Client: Which surface of the target does the binder cover? The target is the DinB-like domain-containing protein from Deinococcus, and the binder is an antibody Fv with a heavy chain (HC) and a light chain (LC).
Target sequence: MLYPDGMTHAERLAQSFLAHRTALTTLLSEIPEESATHAPWDGAMTFISLGDHLDASSRGILAALGGQAPSRDVVPSQTLQEARMRLQDSGQQVTAALTALSDEDFARVVPAFGGRQMPVSQLAELLTAHEAHHKGQMWLMARQVGVKPPFFMSM
Starting Fv: VH: EVQLQQSGAELVRPGSSVKISCKGSGYPFDEAIINWVKQRPGQGLEWIGQIILIFDLTNYNGKFKGKATLTADKSSSTAYMQLSSLTSEDSAVYFCASPEGIFDLDLEFWGQGTSVTVSS VL: DIVLTQSPASLTVSLGQRATISCRASESFGGIGKNAVHWYQQKPGQPPKLLIYRASYLDSGIPARFSGSGSRTDFTLTINPVEADDVATYYCQQSYKLPWTFGGGTKLEIK

Predicted starting complex, target first:
């Protein structure tokens, strides 16, 4: 199925994810490194650890799709720039992997979320929702450290 | 660092129940998928079931339905497994284990194991 | 339920040689989700440790001498070269369908 501009459903969802990821990496470029370990409450994830968490989610879906995934990195990012570069790299790879899927592949049911059977399209939607959820958290954290965040999506 | 810390060894009588805990730290527990695995002495691994915290869902191996009950307390980052109507067949080491993230289907993190001994 | 049959049940190799462990599934894994097989190492008194996830991806911190391959019904763990630290039992596990199941294990020993 094609959208009015000739995009497949997979391409549209890939572009939706990328719009969120790009805005997120833009925000991280605007956060001072001295604020990198800011957390909104005791025990919450920091800017760096949220970045690493979202990067891990990207690596997880790449592996689920059977593509070449980045290695799992158990060493936390040391700087916001390191986390941001990881997010840019995994974001490009996820976008490419989703864009390469045929409509048949995108509709295929696969094991997900502890082994439940779900369409690949639903995995892509959940990836984007999870990105947006934590992006909203980072938008709030930016205000807490005195940074006005950019527009919440990149077009 | 990510840790799954389990409760200590249990010595219990046949017909009783036992509740094992698994406390997670160092990763977002409210997104966790906590799996439970049984290993009898000198034997292999058996998957008991899982609790998917993001959806408050449980999946059980049919072999363990009615035997095992999986619950969690998100506020304390702790998952629980209760074993009921214990027999000698339930004597084993029980592990909790979790994938790293919501899209992962492997078991990256493991607790240290809890030994349950059912003795008459 | 998917039965995973590991072979051999026991394997003895010389230091520096190749070890190959097979995991055969009772039904064929197909489609995008076909790579939902994982490999674990377990030493006595310890929990299992993930080596390979989704058939062929090396877990973080695992030496490159471990590798995985396979598709459909046939999956393989390869250790090359075998080192003394590799004495352990190895399990495959599938997450293709519920319930999740493990293979029966392969005990690796060194001559």
């Amino acid at each position: 199925m094609l959208y009015p501009d000739g995009m497949t459903h997979a391409e549209r969802l890939a572009q939706s994810f990328l719009a969120h990821r790009t805005a997120l990496t833009t925000l991280l470029s605007e956060i001072p490194e001295e604020s990198a370990t800011h957390a909104p409450w005791d025990g919450a994830m920091t800017f760096i650890s949220l970045g690493d968490h979202l990067d891990a989610s990207s690596r997880g879906i790449l592996a689920a799709l059977g593509g070449q995934a980045p290695s799992r990195d158990v060493v936390p990012s040391q700087t916001l720039q390191e986390a941001r570069m990881r997010l840019q790299d995994s974001g490009q790879q996820v976008t490419a992997a989703l864009t390469a899927l045929s409509d048949e592949d995108f509709a295929r049911v696969v094991p997900a979320f502890g082994g439940r059977q779900m369409p690949v399209s639903q995995l892509a939607e959940l990836l984007t929702a999870h990105e947006a959820h934590h992006k909203g958290q980072m938008w709030l954290m930016a205000r807490q450290v005195g940074v006005k965040p950019p527009f919440f999506m990149s077009m | 660092e990510v840790q799954l810390q389990q409760s200590g060894a249990e010595l219990v009588r046949p017909g009783s129940s036992v509740k094992i805990s698994c406390k997670g730290s160092g990763y977002p527990f409210d997104e966790a998928i906590i799996n439970w695995v049984k290993q009898r002495p000198g034997q292999g691994l058996e998957w008991i079931g899982q609790i998917i915290l993001i959806f408050d869902l449980t999946n059980y191996n049919g072999k363990f339905k009615g035997k095992a009950t999986l619950t969690a307390d998100k506020s304390s980052s702790t998952a629980y497994m209760q074993l009921s109507s214990l027999t000698s067949e339930d004597s084993a080491v029980y592990f909790c284990a979790s994938p790293e993230g919501i899209f992962d289907l492997d078991l990256e993190f493991w607790g240290q194991g809890t030994s349950v001994t059912v003795s008459s | 339920d998917i039965v995973l049959t590991q072979s051999p049940a026991s394997l003895t190799v010389s230091l520096g040689q190749r070890a190959t462990i097979s995991c055969r599934a009772s039904e064929s894994f197909g489609g995008i989700g076909k790579n939902a097989v994982h490999w674990y190492q377990q030493k006595p008194g310890q929990p299992p440790k993930l080596l390979i996830y989704r058939a062929s991806y090396l877990d973080s911190g695992i030496p490159a001498r471990f590798s995985g391959s396979g598709s459909r019904t046939d999956f393989t763990l390869t250790i090359n070269p075998v080192e003394a630290d590799d004495v352990a039992t190895y399990y495959c596990q599938q997450s293709y369908k519920l319930p999740w199941t493990f293979g029966g294990g392969t005990k690796l020993e060194i001559k």

Consultant: It covers a patch of helix, strand and loop. HC reaches the target's His53, His130 and His134, a greasy pocket around Ile61, Leu123 and Leu127, and the strand residue Phe113. LC lies over Ala63 and Val110, and both chains meet Arg72. All of this is computed, not measured: models build the interfaces, and the binding effects are predicted by scoring them. Numbers run sequentially along each chain.

Client: The first round makes two swaps in CDR-H3, HC Leu105Met + Asp106Ile. How does it fare?

Consultant: It is predicted to bind much worse than the template, so the starting design stays. Leu105 rests on the target's Pro111, Ala112 and Gly114, and Met105 keeps all three. Asp106 forms a salt bridge with Arg72, which Ile106 hardly meets. The likely problem is that uncharged Ile cannot pair with arginine, though the round does not separate the swaps.

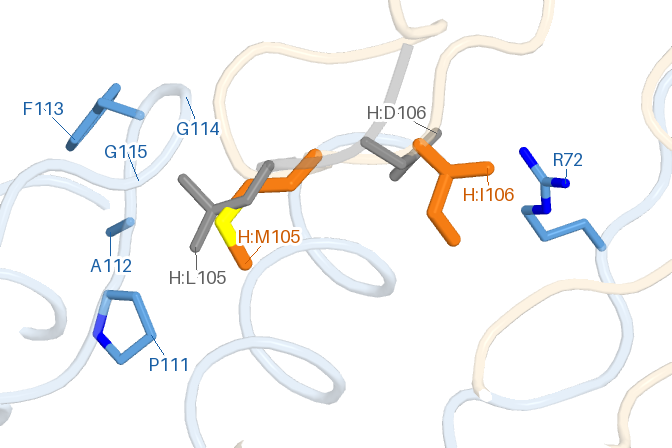
HC Leu105Met + Asp106Ile, with the old side chains in gray, the new ones in orange and target residues including Arg72 and Pro111 in blue. Only one of the repeated predictions is pictured each time, with dashes for its possible hydrogen bonds; the discussion ignores those that don't recur across predictions.

Client: Next is LC Phe29Tyr + Tyr96Thr, in CDR-L1 and CDR-L3. Does it help?

Consultant: The predicted effect is positive, and this pair becomes the template. Neither Phe29 nor Tyr29 has a steady target contact. Residue 96 hydrogen-bonds to the target's Gln117 through its own backbone, and that bond survives the change of side chain. The contacts don't explain the gain.

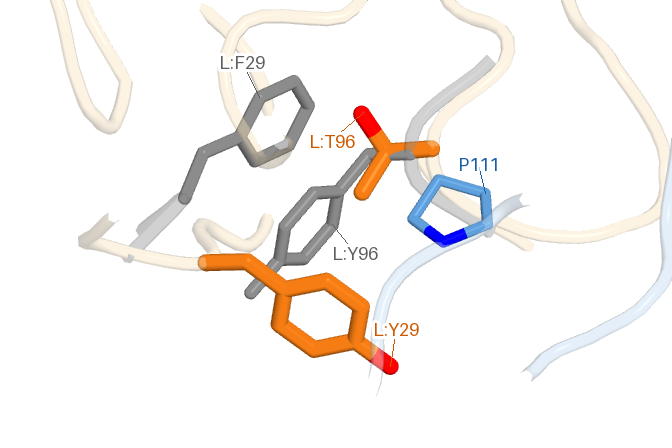
LC Phe29Tyr + Tyr96Thr, shown with the target's Pro111.

Client: What about two acids in CDR-L2, LC Tyr57Glu + Asp59Glu?

Consultant: This round is computed to be strongly unfavorable, and the template stands. Tyr57 touches the target's Ala63, Ala69 and Pro70, and its side chain hydrogen-bonds to the backbone of Gly67. Glu57 holds none of this, while Glu59 keeps Asp59's salt bridge with Arg72. Probably a charged chain without a ring is a poor substitute for Tyr on this mostly nonpolar spot.

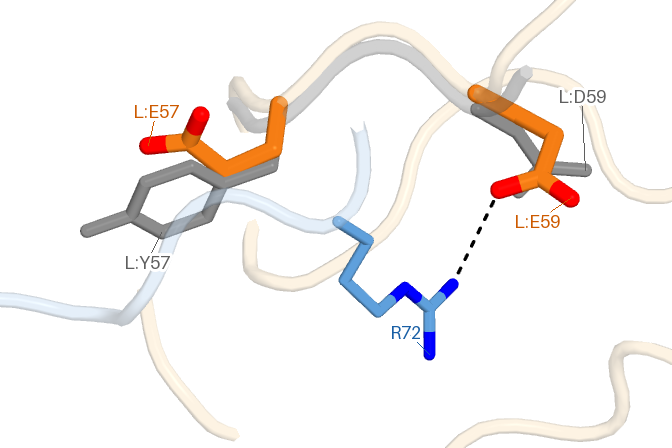
LC Tyr57Glu + Asp59Glu near the target's Arg72, with the old binder laid onto the new pose.

Client: Back in CDR-H3, the round is HC Asp104Ser + Leu105Gly. What happens?

Consultant: It is much less likely to bind, by the model, and is not carried forward. Asp104 has a salt bridge with Arg72; Ser104 only grazes that residue and Gly114. Leu105 covers Pro111, Ala112 and Gly114, and Gly105 covers nothing steadily. Presumably the loss reflects a missing charge, a missing side chain or both.

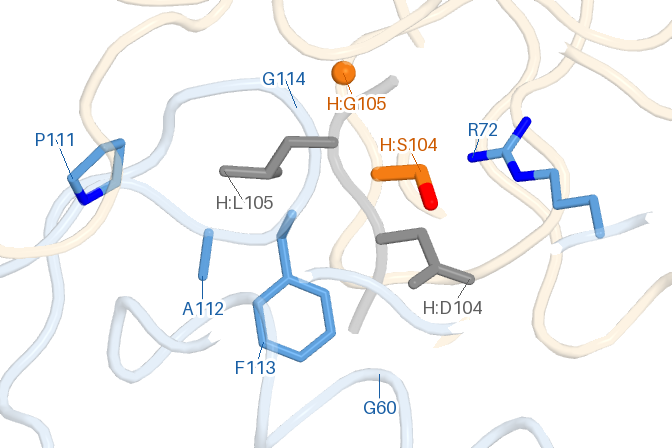
HC Asp104Ser + Leu105Gly, with the target's Arg72, Pro111 and Ala112 among the residues drawn.

Client: Now one swap per chain: HC Glu31Ala in CDR-H1 + LC Tyr57Met in CDR-L2.

Consultant: The pair is predicted to destabilize the complex badly, so the template is unchanged. Glu31 hydrogen-bonds to the target's His53, His130 and His134, and Tyr57 has the contacts described before. The model places neither replacement with confidence, so their contacts can't be read. One plausible factor is that Ala31 has no polar group to offer the histidines.

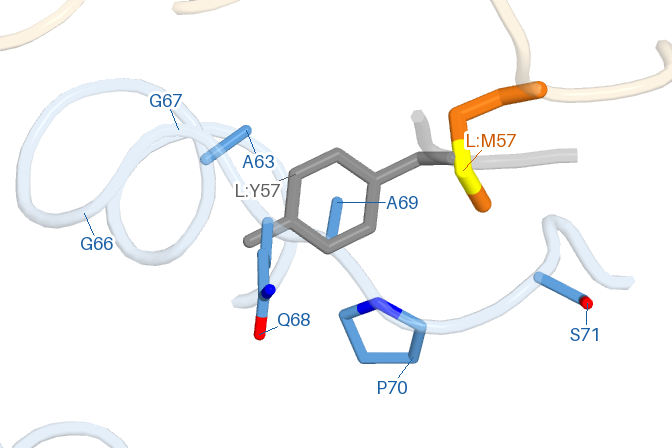
LC Tyr57Met, from the round with HC Glu31Ala, beside the target's Ala63, Gly67 and Pro70.

Client: HC Phe103Asp + Asp106Gln returns to CDR-H3. Better or worse?

Consultant: Far worse, by prediction, and the template holds. Phe103 fills a pocket formed by the target's Ser57, Gly60, Ile61, Leu123 and Leu127, but Asp103 keeps only Gly60. Gln106 also loses the salt bridge with Arg72. A charged group likely sits badly among those leucines, though the Arg72 loss may contribute.

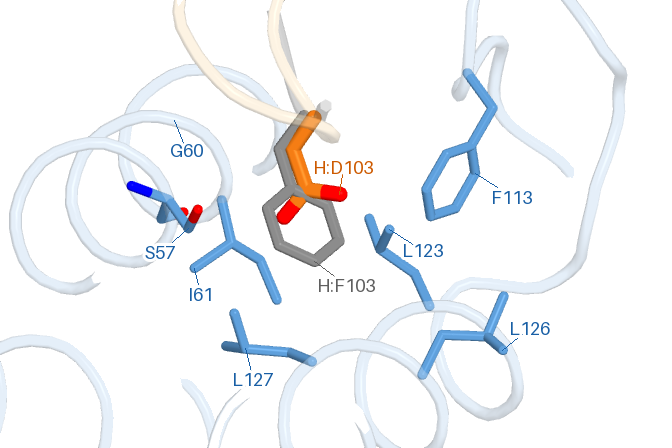
HC Phe103Asp, from the round with HC Asp106Gln, in the pocket with the target's Ile61, Leu123 and Leu127.

Client: The next round joins four: HC Ile52Phe + Leu53Asp in CDR-H2, and LC Lys34Asp + Asp59Glu in CDR-L1 and CDR-L2.

Consultant: This one is predicted to bind better and becomes the template. Ile52 only skims the target's Phe113 and Gly115, whereas Phe52 settles against Phe113, perhaps because its ring is larger. Residues 53 and 34 have no steady contact before or after, and Glu59 keeps the salt bridge with Arg72. No single swap can claim the gain. Still, Glu59 is accepted here, which makes Tyr57Glu the likelier culprit in the earlier CDR-L2 round.

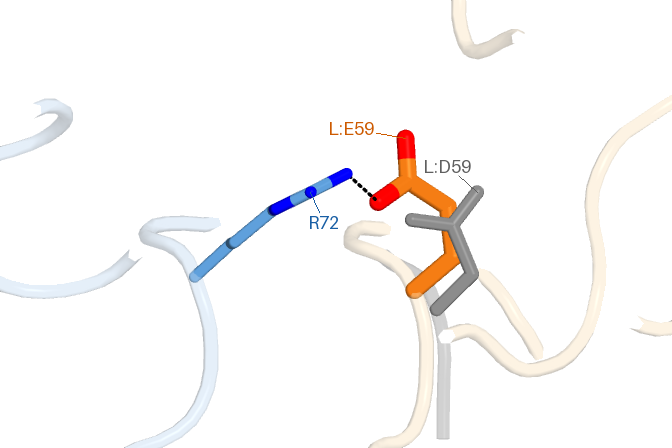
LC Asp59Glu, from the four-swap round, beside the target's Arg72.

Client: HC Glu31Val + LC Asn35Met changes CDR-H1 and CDR-L1. What does the model say?

Consultant: It says the complex is strongly destabilized, and the template remains. Val31 loses Glu31's hydrogen bonds to His53, His130 and His134 and only brushes the histidines. Met35 loses the bond from Asn35's side chain to the backbone of Ala63. Both swaps trade a polar side chain for a nonpolar one, a probable reason for the drop.

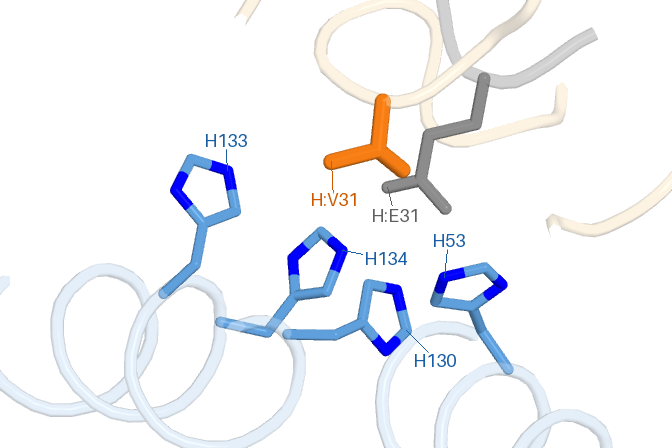
HC Glu31Val, from the round with LC Asn35Met, among the target's His53, His130 and His134.

Client: Another four: HC Pro28Ala + Phe103Trp, with LC Tyr53Gln + Leu98Val.

Consultant: The round is computed to be unfavorable, so nothing carries over. Trp103 gains a hydrogen bond to Ser57 and keeps much of the pocket, but loses Ile61 and Leu123. Ala28 keeps Met45 and drops His53. Gln53 has only weak contact with Ala63 and Arg72, as does Val98 with Gly115. Ala28 and Val98 may simply be too small to reach as far, but the four effects can't be separated.

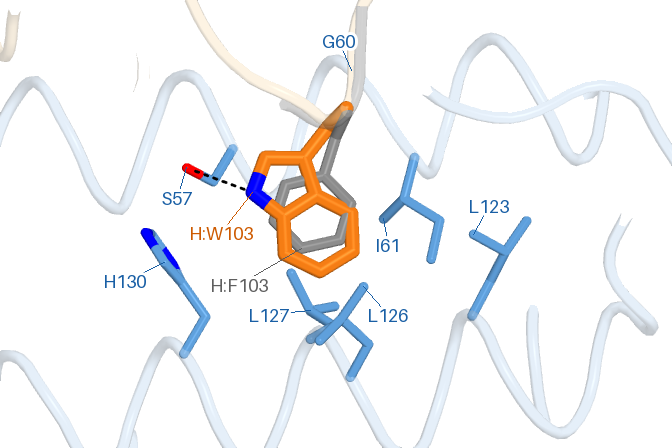
HC Phe103Trp, from the four-swap round, with the target's Ser57, Ile61 and Leu123.

Client: On the light chain alone, how does LC Ile32Pro + Tyr53Arg do?

Consultant: It is far less likely to bind, by the model, and the template stays. Ile32, in CDR-L1, touches the target's Leu65, Asp105 and Val110 and bonds to Arg108 through its backbone. Pro32 keeps Val110 and some contact with Arg108, but not that bond. Tyr53, a framework residue, lies on Ala63 and Arg72; Arg53 instead brings a second positive charge near Arg72, and repulsion is a reasonable suspect.

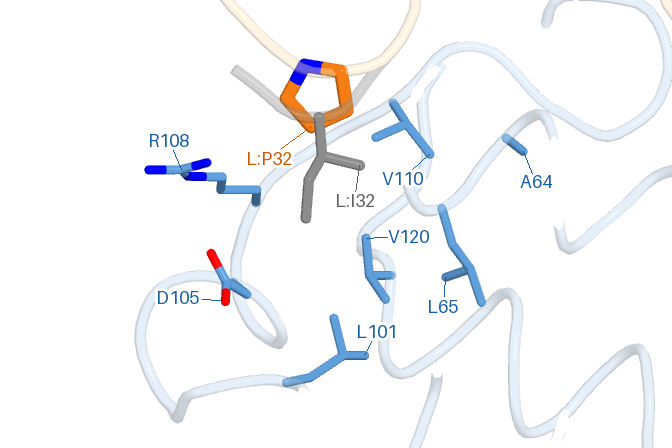
LC Ile32Pro, from the round with LC Tyr53Arg, near the target's Leu65, Asp105 and Arg108.

Client: HC Phe103Leu + LC Tyr29Asn + Arg54Leu + Tyr57Ile is next. Does the template change?

Consultant: No; the predicted effect is strongly negative. Leu103 holds Gly60 and Ile61 but loses Ser57, Leu123, Leu126, Leu127 and His130. Asn29 exchanges a backbone bond to Arg108 for a side-chain bond to the backbone of Val109. Leu54 keeps Ala63 but not Ala64, and Ile57 keeps Ala69 but loses Ala63 and the bond to Gly67. Leu103 and Ile57 lack the aromatic rings they replace, which may explain part of the loss.

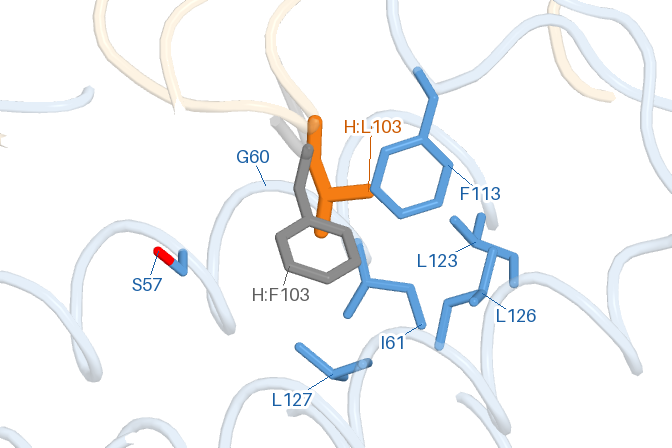
HC Phe103Leu, from the four-swap round, with the target's Ile61, Phe113 and Leu127.

Client: Now a large ring in CDR-L1 and another in CDR-L2: LC Gly31Trp + Glu59Tyr.

Consultant: Together they are predicted to bind worse, and the template holds. Trp31 gains contact with the target's Asp105 and Arg108, where Gly31 barely reaches. Tyr59, however, loses Glu59's salt bridge with Arg72 and just grazes Ser71. The lost charge pairing may outweigh the added surface.

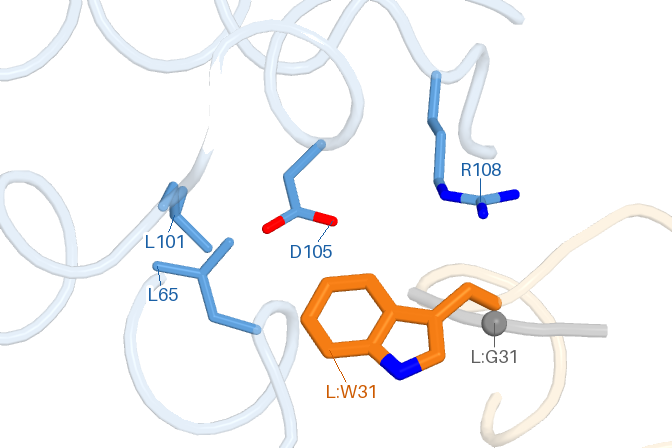
LC Gly31Trp, from the round with LC Glu59Tyr, beside the target's Asp105 and Arg108.

Client: And HC Glu31His + Phe52Val, with LC Ile32Asp + Arg54Trp?

Consultant: Computed to be highly unfavorable, and not adopted. The whole pose shifts, which blurs any single cause. His31 has only a faint contact with His53, and Val52 only a faint one with Phe113. Asp32 loses every steady contact of Ile32, while Trp54 leaves Ala63 and Ala64 for Gly67, Gln68 and Ala69. At position 32, a charge probably suits the neighboring Leu65 and Val110 poorly.

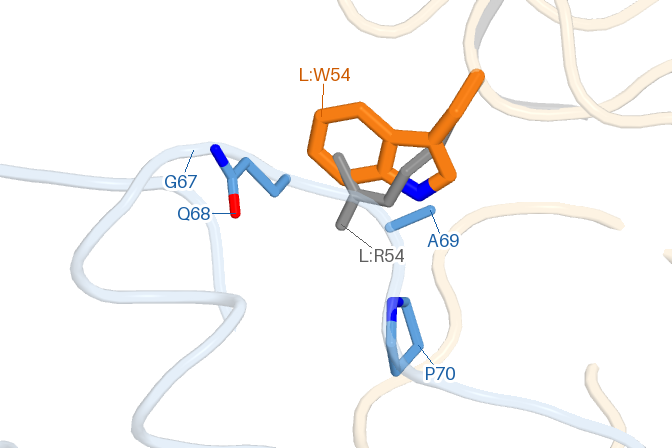
LC Arg54Trp, from the four-swap round, near the target's Gly67 and Ala69, with the old binder laid onto the new pose.

Client: HC Gln50Leu in CDR-H2 joins LC Thr96Leu in CDR-L3. What is the verdict?

Consultant: The pair is predicted to stabilize the complex, and it becomes the template. Leu50 keeps Gln50's contact with Gly114, and residue 96 again bonds to Gln117 through its backbone. Elsewhere, HC Phe55 and Leu57 now reach the target's Arg116, and LC Tyr29 bonds to Gln117. Why these swaps would cause that is not clear from the contacts.

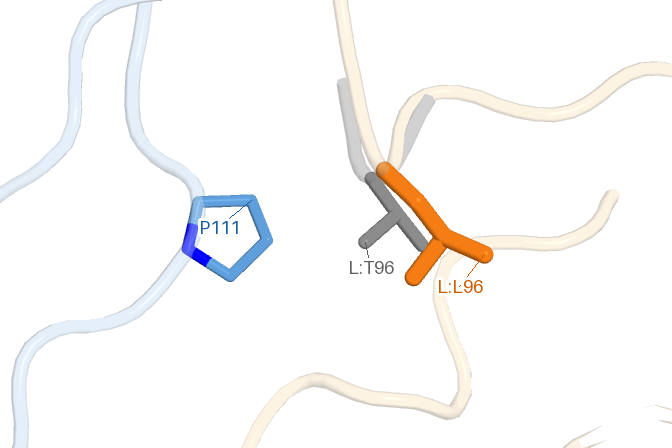
LC Thr96Leu, from the round with HC Gln50Leu, shown with the target's Pro111.

Client: Then HC Leu57Arg + Asp106Pro, with LC Tyr53Ile + Leu58Asp?

Consultant: That combination is predicted to bind much worse, so the template stands. Leu57 lies on Gly114 and Arg116, while Arg57 puts like charge beside Arg116, a probable source of strain. Pro106 loses the salt bridge with Arg72, and Ile53 barely meets Arg72 and no longer covers Ala63. Residue 58 has only slight contact either way.

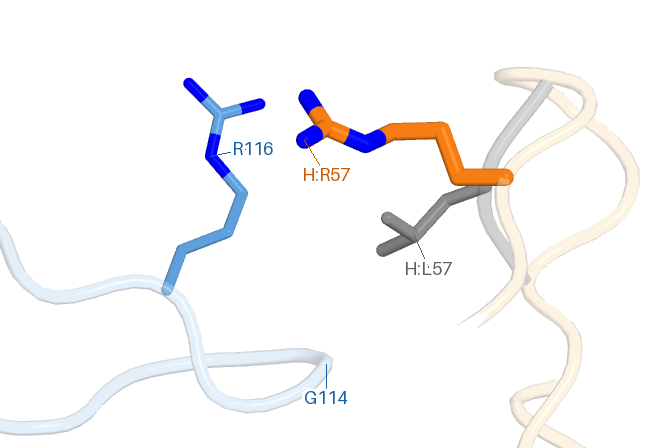
HC Leu57Arg, from the four-swap round, beside the target's Gly114 and Arg116.

Client: Which design is best overall?

Consultant: The template from the HC Gln50Leu + LC Thr96Leu round, which also carries HC Ile52Phe + Leu53Asp and LC Phe29Tyr + Lys34Asp + Asp59Glu. It is predicted to bind far better than the start.
Final Fv: VH: EVQLQQSGAELVRPGSSVKISCKGSGYPFDEAIINWVKQRPGQGLEWIGLIFDIFDLTNYNGKFKGKATLTADKSSSTAYMQLSSLTSEDSAVYFCASPEGIFDLDLEFWGQGTSVTVSS VL: DIVLTQSPASLTVSLGQRATISCRASESYGGIGDNAVHWYQQKPGQPPKLLIYRASYLESGIPARFSGSGSRTDFTLTINPVEADDVATYYCQQSLKLPWTFGGGTKLEIK

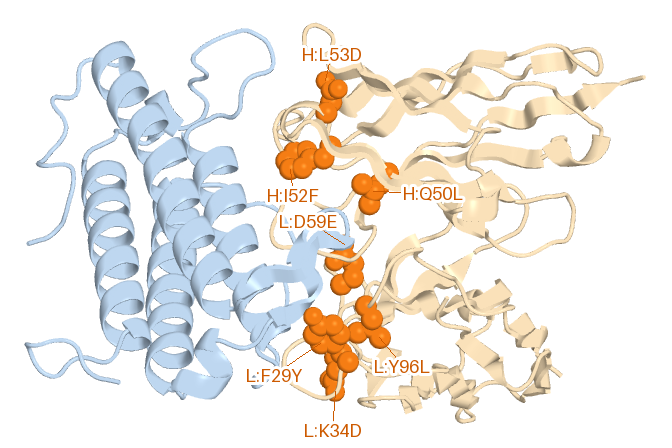
The whole final complex, target pale blue and binder pale orange, with the side chains that differ from the start as orange spheres.

Client: So what does this target want from a binder?

Consultant: The predictions favor an aromatic Phe at HC 103 for the greasy pocket; Asp, Trp and Leu all appear in losing rounds. They favor acids facing Arg72, at HC 104 and 106 and LC 59, where Asp and Glu both serve. Glu at HC 31 suits the three histidines better than Ala, Val or His. Tyr is favored at LC 57 and 53, and a nonpolar Ile at LC 32. Phe at HC 52 and Leu at HC 57 suit the strand surface, while LC 96 tolerates varied side chains because its backbone makes the bond. What to avoid is positive charge near Arg72 or Arg116, charge in the greasy pocket, and loss of the acids. Most swaps were tested in company, so these remain leanings, not proven rules.